The target is an HTH cro/C1-type domain-containing protein from Microbacterium, possibly just one domain of it. The binding site spans helices and loops and is rich in aspartate.

Target sequence: MADAVRSALAASGHTERWLAARASLDRDDLRDKLALRTDFTVTDLADIAVALGIPIASLFPQSSGDVSRASDHQR

Starting antibody Fv: VH: QVQLVQSGAEVKKPGASVKVSCKASGYTFTDYYIHWVRQAPGQGLEWMGYINPYNGKTEYNQKFKDRVTMTRDTSTSTVYMELSSLRSEDTAVYYCARSIPGLFSFRYWGQGTLVTVSS VL: DVVMTQSPLSLPVTLGQPASISCRSSQSLLKSNGLNRLHWFQQRPGQSPRRLIYKVSSRSSGVPDRFSGSGSGTDFTLKISRVEAEDVGVYYCSQDLEGTATFGGGTKVEIK

Co-folded model of the target and the binder:
Amino acid sequence: MADAVRSALAASGHTERWLAARASLDRDDLRDKLALRTDFTVTDLADIAVALGIPIASLFPQSSGDVSRASDHQR
Amino acid sequence: QVQLVQSGAEVKKPGASVKVSCKASGYTFTDYYIHWVRQAPGQGLEWMGYINPYNGKTEYNQKFKDRVTMTRDTSTSTVYMELSSLRSEDTAVYYCARSIPGLFSFRYWGQGTLVTVSS
Amino acid sequence: DVVMTQSPLSLPVTLGQPASISCRSSQSLLKSNGLNRLHWFQQRPGQSPRRLIYKVSSRSSGVPDRFSGSGSGTDFTLKISRVEAEDVGVYYCSQDLEGTATFGGGTKVEIK
Repeated sequence: MADAVRSALAASGHTERWLAARASLDRDDLRDKLALRTDFTVTDLADIAVALGIPIASLFPQSSGDVSRASDHQR
Repeated sequence: QVQLVQSGAEVKKPGASVKVSCKASGYTFTDYYIHWVRQAPGQGLEWMGYINPYNGKTEYNQKFKDRVTMTRDTSTSTVYMELSSLRSEDTAVYYCARSIPGLFSFRYWGQGTLVTVSS
Repeated sequence: DVVMTQSPLSLPVTLGQPASISCRSSQSLLKSNGLNRLHWFQQRPGQSPRRLIYKVSSRSSGVPDRFSGSGSGTDFTLKISRVEAEDVGVYYCSQDLEGTATFGGGTKVEIK
């Protein structure tokens, strides 16, 4: 989840500050989640997906070893 | 490292005023609200209000609206809370706490300042 | 004004046993965006409050996983799966639904 969020944020060109504000997170709380010190909740991922304009499904990690399915996402 | 360091304990007489400071460090002072929360001996937490250090705007709990004033000094990264017309029931520990504007989750707290009001 | 009611007021527990603290609000804390604006704090004897959980279930950094939060709308619960001696203290919920905050009355956790 942290890797998916980090990749999506990088692709967006927005800052962590921007994302934290849009996801109703203290900037240090977002940093803790991205550094794997704390977990993302489903609510966090929903808020982040809305902020970035992406499907929430894209923020869930793919099963390890199932690379071919990842390239065929319907959205 | 984020810190909120408050001024020392105060002893006041009824009818006086007290001004407590909260010095912020380790972050951009104007990006976050500073709240004040008090706790009378043996009692729970009571939210008093906040100040937006960027523009100085405040929101007060209606209970304290007529007696509380919050100010800030951006050059020293310090917030002040002044409570006037003190009564014995104002005896409490006064805490400052930080939040983002969009969510009052209070990740960081000051160490507290005891204000004692006695005759 | 949103009134926050905690129960029980006092909660004596045996070490190693679970504890459950309830927080109820006088109106729904759920915003139209799906966010429940409910947070939990611990205050150990003689210390400042410490945030445990924010946004119902997000655990703060450094908070053990024996602490968990749940609920929605008006009814919220903090659980300690196995109480340890260091968990003694008073627990508070808070809300910030409409740009102000209020705290619950507190629940004192003691080892019996």

All structures and binding outcomes here come from computation, not measurement. H: and L: mark the antibody's heavy and light chains, each numbered sequentially, and unprefixed residues belong to the target. Each trial is compared with the parent sequence, the best design so far.

Trial 1. H:Lys57 in CDR-H2 has no steady target contact, while L:Ser58 in CDR-L2 grazes Lys33, Thr41 and Asp44. What do H:p.Lys57Asp and L:p.Ser58Asn do?

Prediction: The pair is predicted to strengthen binding, and both mutations join the parent sequence. H:Asp57 makes no steady contact either, but L:Asn58 hydrogen-bonds to Lys33. The longer amide's reach may explain the gain, though neither mutation is tested alone.

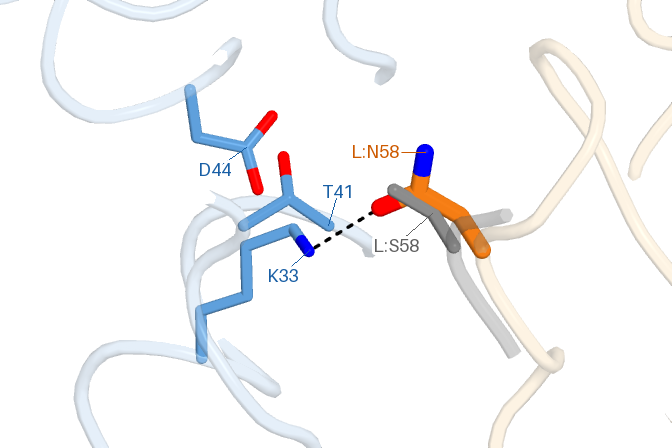
L:p.Ser58Asn near Lys33, Thr41 and Asp44, with the old side chain gray, the new one orange and target residues blue. The close-ups each come from a single predicted structure, whose polar contacts are dashed; the text goes by what most predictions agree on, which may be fewer bonds.

Trial 2. In CDR-H3, H:Ile100 rests against Ser24, Leu25 and Asp26, and H:Leu103 brushes Ser24. How do H:p.Ile100Leu and H:p.Leu103Gln fare?

Prediction: Predicted affinity is far lower. H:Leu100 keeps the same partners, H:Gln103 hydrogen-bonds to the Ser24 backbone, and H:Tyr32 and L:Leu35 gain contacts. However, L:Lys55 loses its backbone hydrogen bonds to Ala23 and Ser24, suggesting a costly shift in fit.

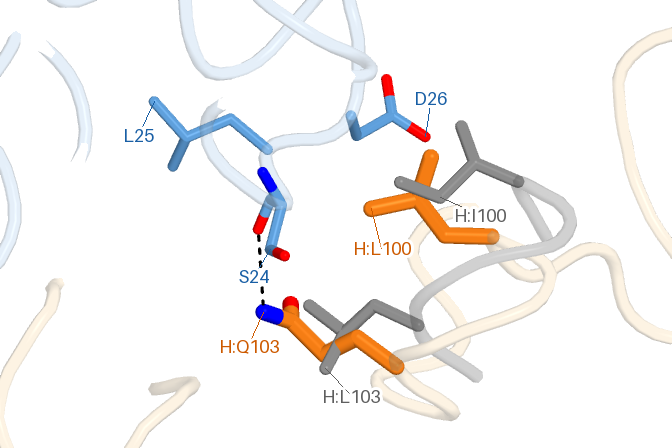
H:p.Ile100Leu and H:p.Leu103Gln beside Ser24, Leu25 and Asp26.

Trial 3. L:Ser61 in CDR-L2 lightly touches Asp32, Arg37 and Thr38. What follows from L:p.Ser61Ile?

Prediction: Predicted binding is essentially unchanged, so the parent sequence stays. Isoleucine packs against those same residues, but a hydrophobic group probably gains little on so polar a patch.

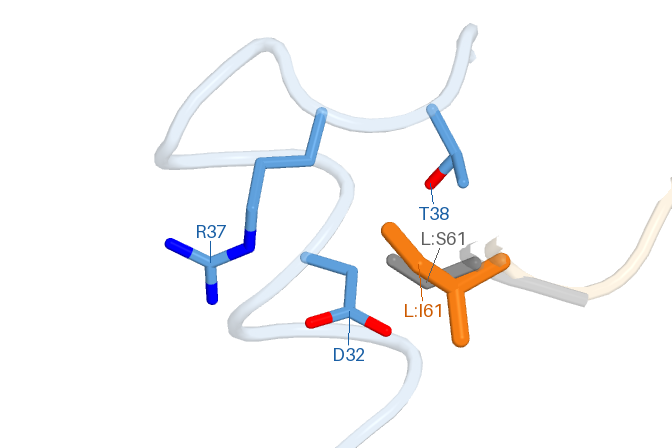
L:p.Ser61Ile beside Asp32, Arg37 and Thr38.

Trial 4. In CDR-L2, L:Lys55 hydrogen-bonds to the backbone of Ala23 and Ser24 and forms a salt bridge with Asp44, while L:Arg59 skims Thr38. What about L:p.Lys55Arg with L:p.Arg59His?

Prediction: The calculation strongly disfavors the pair and finds no reliable binding arrangement. Arginine preserves the charge, but its broad tip may not fit where lysine's compact amine does. Losing the charge of L:Arg59 could also matter.

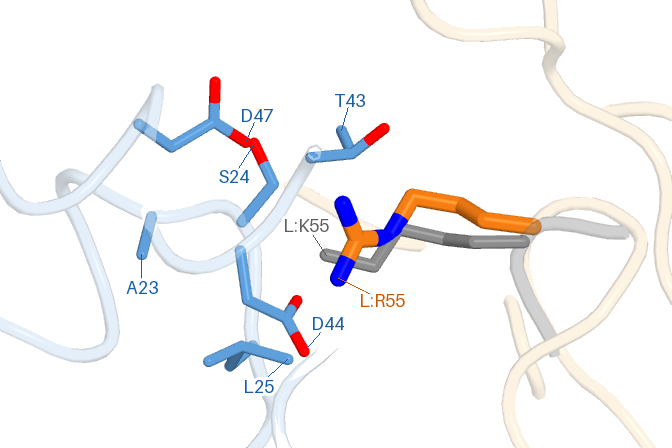
L:p.Lys55Arg overlaid on the parent's pose, near Ala23, Ser24, Asp44 and Asp47.

Trial 5. Framework residue L:Tyr54 lies against Leu25 and Asp29, and L:Arg59 is marginally in contact with Thr38. How does the design respond to L:p.Tyr54Arg and L:p.Arg59Thr?

Prediction: It is a far poorer predicted binder, with an uncertain placement. Arginine might seem suited to Asp29, but the aromatic ring's packing may count for more. The second mutation could share the blame.

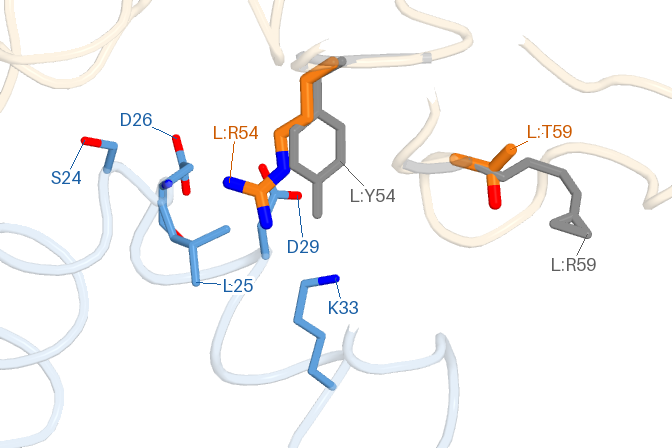
L:p.Tyr54Arg and L:p.Arg59Thr superimposed on the parent's pose, near Leu25, Asp29 and Lys33.

Trial 6. In CDR-H3, H:Gly102 just reaches Ser24, while H:Arg107 packs against Asp28 and forms salt bridges with Asp29 and Asp32. What happens with H:p.Gly102Leu and H:p.Arg107Leu?

Prediction: Predicted binding is greatly reduced, and the model cannot settle on a complex. Leucine cannot replace arginine's charge pairing, a likely cause that obscures any effect of H:Leu102.

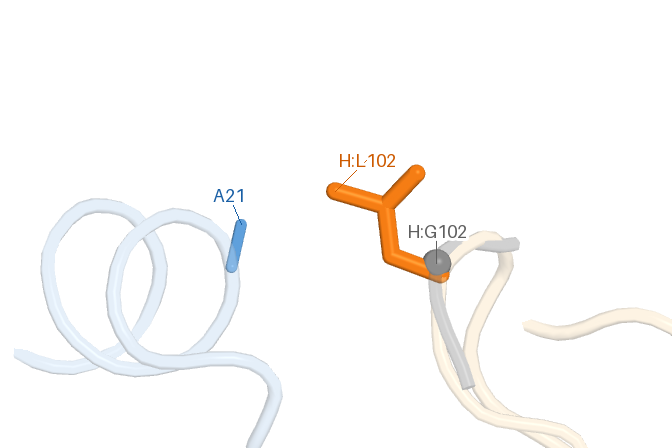
H:p.Gly102Leu overlaid on the parent's pose, near Ala21.

Trial 7. H:Leu103 brushes Ser24, and L:Ser61 sits at the edge of Asp32, Arg37 and Thr38. Where do H:p.Leu103Tyr and L:p.Ser61Asp lead?

Prediction: Together they are predicted to weaken binding sharply. H:Tyr103 packs against Ser24 and Leu25, and H:Arg107 and L:Leu35 add contacts, but H:Ile100 loses Asp26. L:Asp61 presses against Arg37 and the like-charged Asp32. Repulsion and altered loop packing may both contribute.

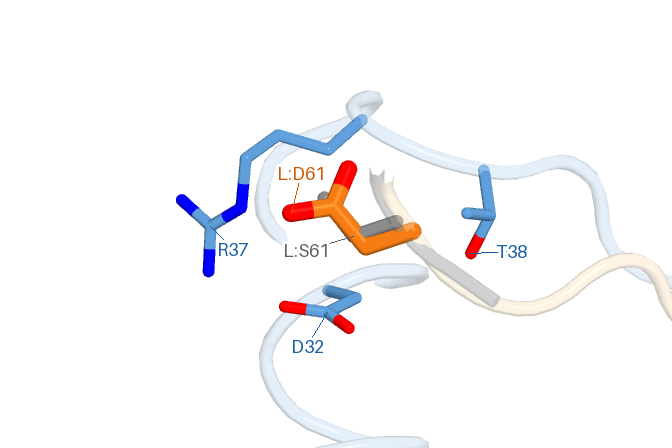
L:p.Ser61Asp beside Asp32, Arg37 and Thr38.

Trial 8. H:Arg98 in CDR-H3 forms salt bridges with Asp26 and Asp28, and L:Lys55 engages Asp44 and the backbone of Ala23 and Ser24. What is the effect of H:p.Arg98Ser and L:p.Lys55Tyr?

Prediction: Predicted affinity is much lower, and no dependable pose emerges. Both mutations remove a positive charge facing aspartate, so either could be responsible.

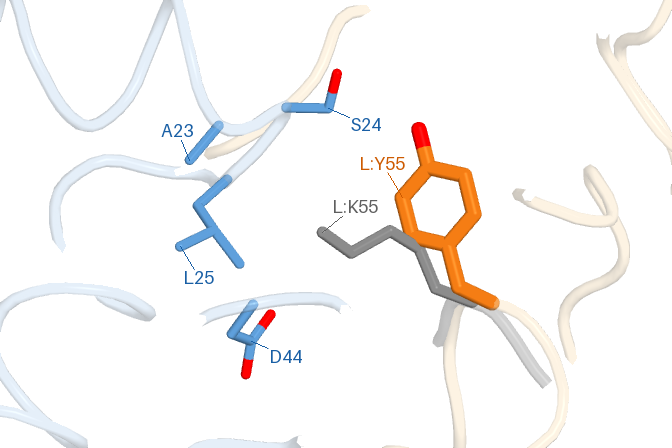
L:p.Lys55Tyr placed on the parent's pose, near Ala23, Ser24, Leu25 and Asp44.

Trial 9. H:Tyr108 in CDR-H3 both packs against and hydrogen-bonds to Asp28, while L:Tyr54 contacts Leu25 and Asp29. How do H:p.Tyr108Phe and L:p.Tyr54Asp compare with the parent sequence?

Prediction: They are heavily disfavored by the calculation, which leaves the docking unresolved. Phenylalanine lacks the hydrogen-bonding hydroxyl, and L:Asp54 would replace a ring with negative charge beside Asp29. Both are plausible penalties.

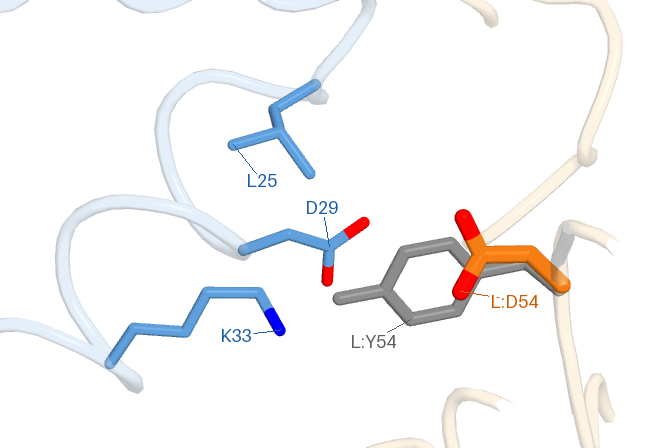
L:p.Tyr54Asp superimposed on the parent's pose, near Leu25, Asp29 and Lys33.

Trial 10. H:Gly102, with no side chain, makes only faint contact with Ser24. What does H:p.Gly102Gln do?

Prediction: Predicted binding is improved, and the mutation enters the parent sequence. Glutamine packs against Ala21. H:Leu103 now settles against Ser24, and H:Arg107 gains a hydrogen bond to the Asp28 backbone. The new side chain probably fills unused space and helps seat the loop.

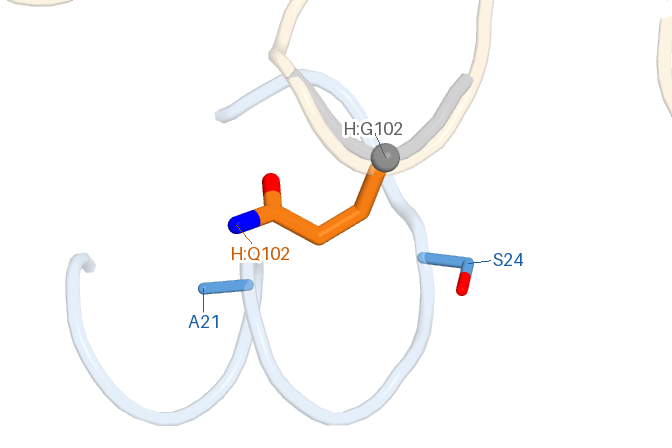
H:p.Gly102Gln beside Ala21 and Ser24.

Trial 11. H:Leu103 now leans on Ser24, while L:Ser61 still grazes Asp32, Arg37 and Thr38. What comes of H:p.Leu103Lys and L:p.Ser61Lys?

Prediction: This is a much poorer predicted binder, without a trustworthy pose. H:Lys103 may disrupt packing, and L:Lys61 could meet Arg37 as readily as Asp32. Extra positive charge appears not to be enough, even at an acidic site.

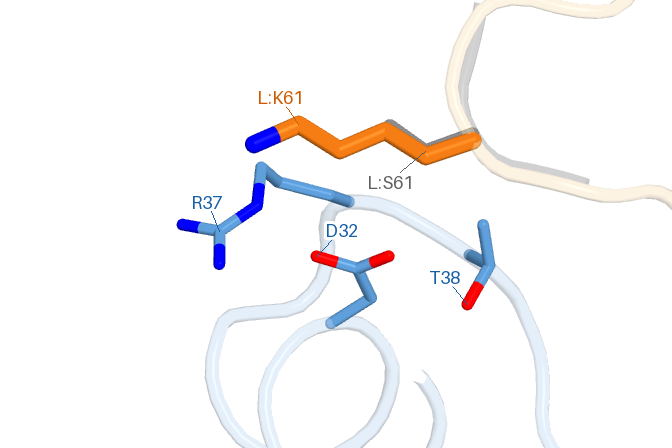
L:p.Ser61Lys overlaid on the parent's pose, near Asp32, Arg37 and Thr38.

Trial 12. H:Ile100 covers Ser24, Leu25 and Asp26, and H:Tyr108 holds Asp28 by packing and hydrogen bonding. How do H:p.Ile100Thr and H:p.Tyr108His perform?

Prediction: Predicted affinity falls steeply. H:Thr100 packs only against Asp26, and H:His108 keeps the hydrogen bond to Asp28 but loses the packing. Although H:Arg107 gains contact with Asp26, the smaller side chains probably leave the interface too loose.

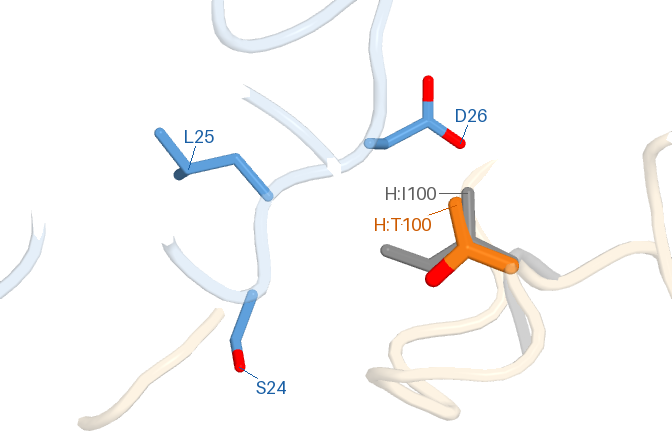
H:p.Ile100Thr beside Ser24, Leu25 and Asp26.

Trial 13. H:Arg107 engages Asp28, Asp29 and Asp32, while L:Asn33 in CDR-L1 scarcely reaches Asp47. What results from H:p.Arg107Tyr and L:p.Asn33Leu?

Prediction: The pair is predicted to weaken binding greatly, and the binder's position becomes uncertain. Tyrosine, like leucine earlier, cannot form the salt bridges of H:Arg107, which is the likelier source of the loss.

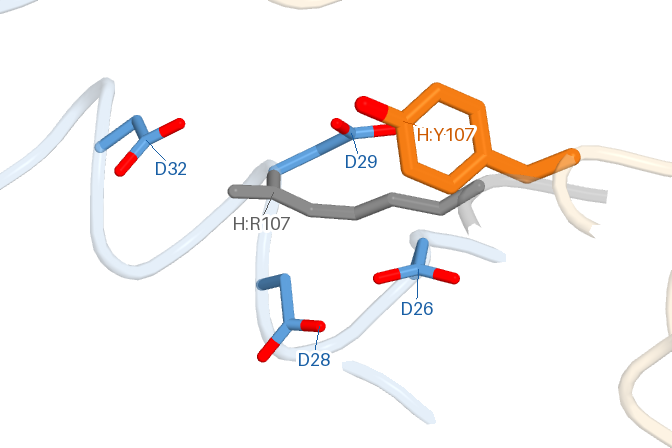
H:p.Arg107Tyr with Asp26, Asp28, Asp29 and Asp32.

Trial 14. In CDR-L1, L:Asn33 skims Asp47, and L:Leu35 skims Ser24 and Asp47. What about L:p.Asn33Leu with L:p.Leu35Ser?

Prediction: The calculation favors the pair, and both mutations are carried forward. L:Leu33 still only grazes Asp47, and L:Ser35 lightly touches Thr43 and Asp47, so the contacts do not explain the gain. That L:Leu33 is tolerated here points further to H:Arg107 as the issue in trial 13.

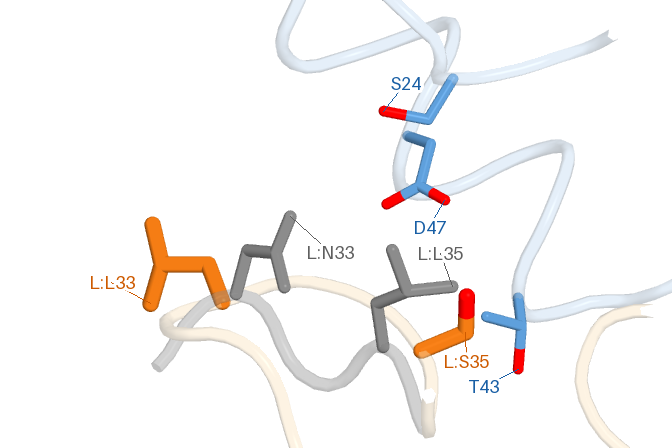
L:p.Leu35Ser and L:p.Asn33Leu near Ser24, Thr43 and Asp47.

Trial 15. H:Arg98 pairs with Asp26 and Asp28, and L:Ser57 in CDR-L2 brushes Thr41. How do H:p.Arg98Glu and L:p.Ser57Leu affect the design?

Prediction: Predicted binding is severely reduced, with no convincing complex. Glutamate would turn attraction to the aspartates into repulsion. This fits trial 8, which also removes the arginine, although L:Leu57 may contribute.

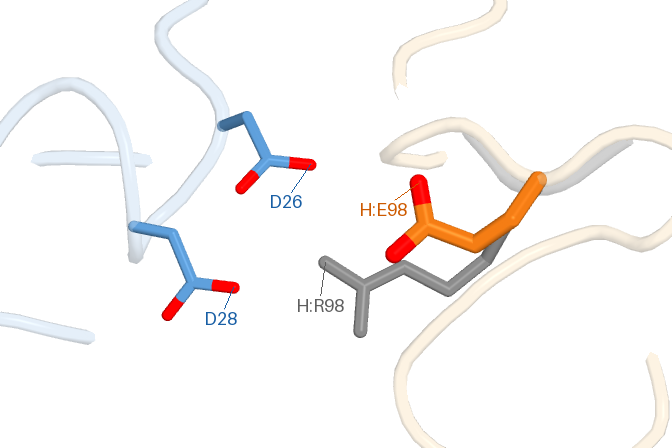
H:p.Arg98Glu placed on the parent's pose, near Asp26 and Asp28.

Trial 16. H:Gln102 rests against Ala21 and Ser24, and L:Asn58 hydrogen-bonds to Lys33. What do H:p.Gln102Gly and L:p.Asn58Asp bring?

Prediction: Predicted affinity is lower, so the parent sequence stands. Glycine gives up the packing, undoing the mutation favored in trial 10. L:Asp58 forms a salt bridge with Lys33 but lies close to Asp44, whose repulsion may offset it.

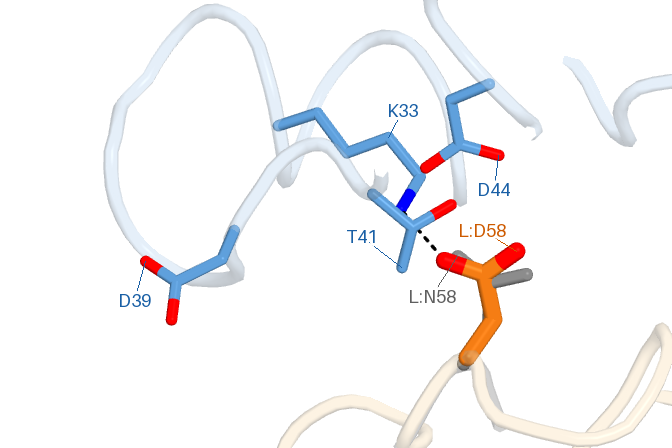
L:p.Asn58Asp among Lys33, Asp39, Thr41 and Asp44.

The best design comes from trial 14 and carries H:p.Lys57Asp, H:p.Gly102Gln, L:p.Asn33Leu, L:p.Leu35Ser and L:p.Ser58Asn. It is a far better predicted binder than the starting antibody, and its interface is modelled with confidence.

Final sequence: VH: QVQLVQSGAEVKKPGASVKVSCKASGYTFTDYYIHWVRQAPGQGLEWMGYINPYNGDTEYNQKFKDRVTMTRDTSTSTVYMELSSLRSEDTAVYYCARSIPQLFSFRYWGQGTLVTVSS VL: DVVMTQSPLSLPVTLGQPASISCRSSQSLLKSLGSNRLHWFQQRPGQSPRRLIYKVSNRSSGVPDRFSGSGSGTDFTLKISRVEAEDVGVYYCSQDLEGTATFGGGTKVEIK

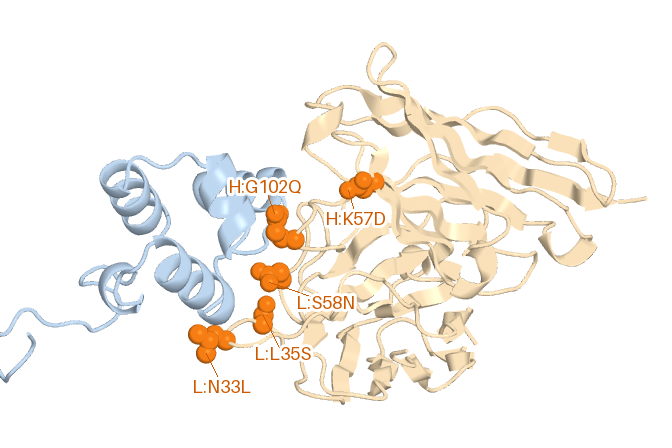
The final complex, with the target pale blue, the binder pale orange and side chains that differ from the start as orange spheres.

For this target, the predictions favor precisely placed charges: H:Arg98 facing Asp26 and Asp28, H:Arg107 facing Asp29 and Asp32, and L:Lys55 reaching Asp44, Asp47 and the backbone of Ala23 and Ser24. Two further residues, never mutated here, also form salt bridges: L:Arg51 with Asp29, and H:Asp31 with Arg17 and Arg27.

Around these charges, they favor close packing from hydrophobic H:Ile100 and H:Leu103 on the Ser24 loop, with aromatic H:Tyr108 on Asp28 and L:Tyr54 on Asp29. Neutral amides suit the edges: H:Gln102 against Ala21, the only gain traced to a single mutation, and L:Asn58 at Lys33.

The predictions argue against removing or reshaping the central positive side chains, shrinking the packing residues, or adding acids beside target aspartates. Extra contact alone, as with L:Ile61, brings no predicted benefit. Because most mutations come in pairs, these broad patterns are firmer than the verdict on any one position.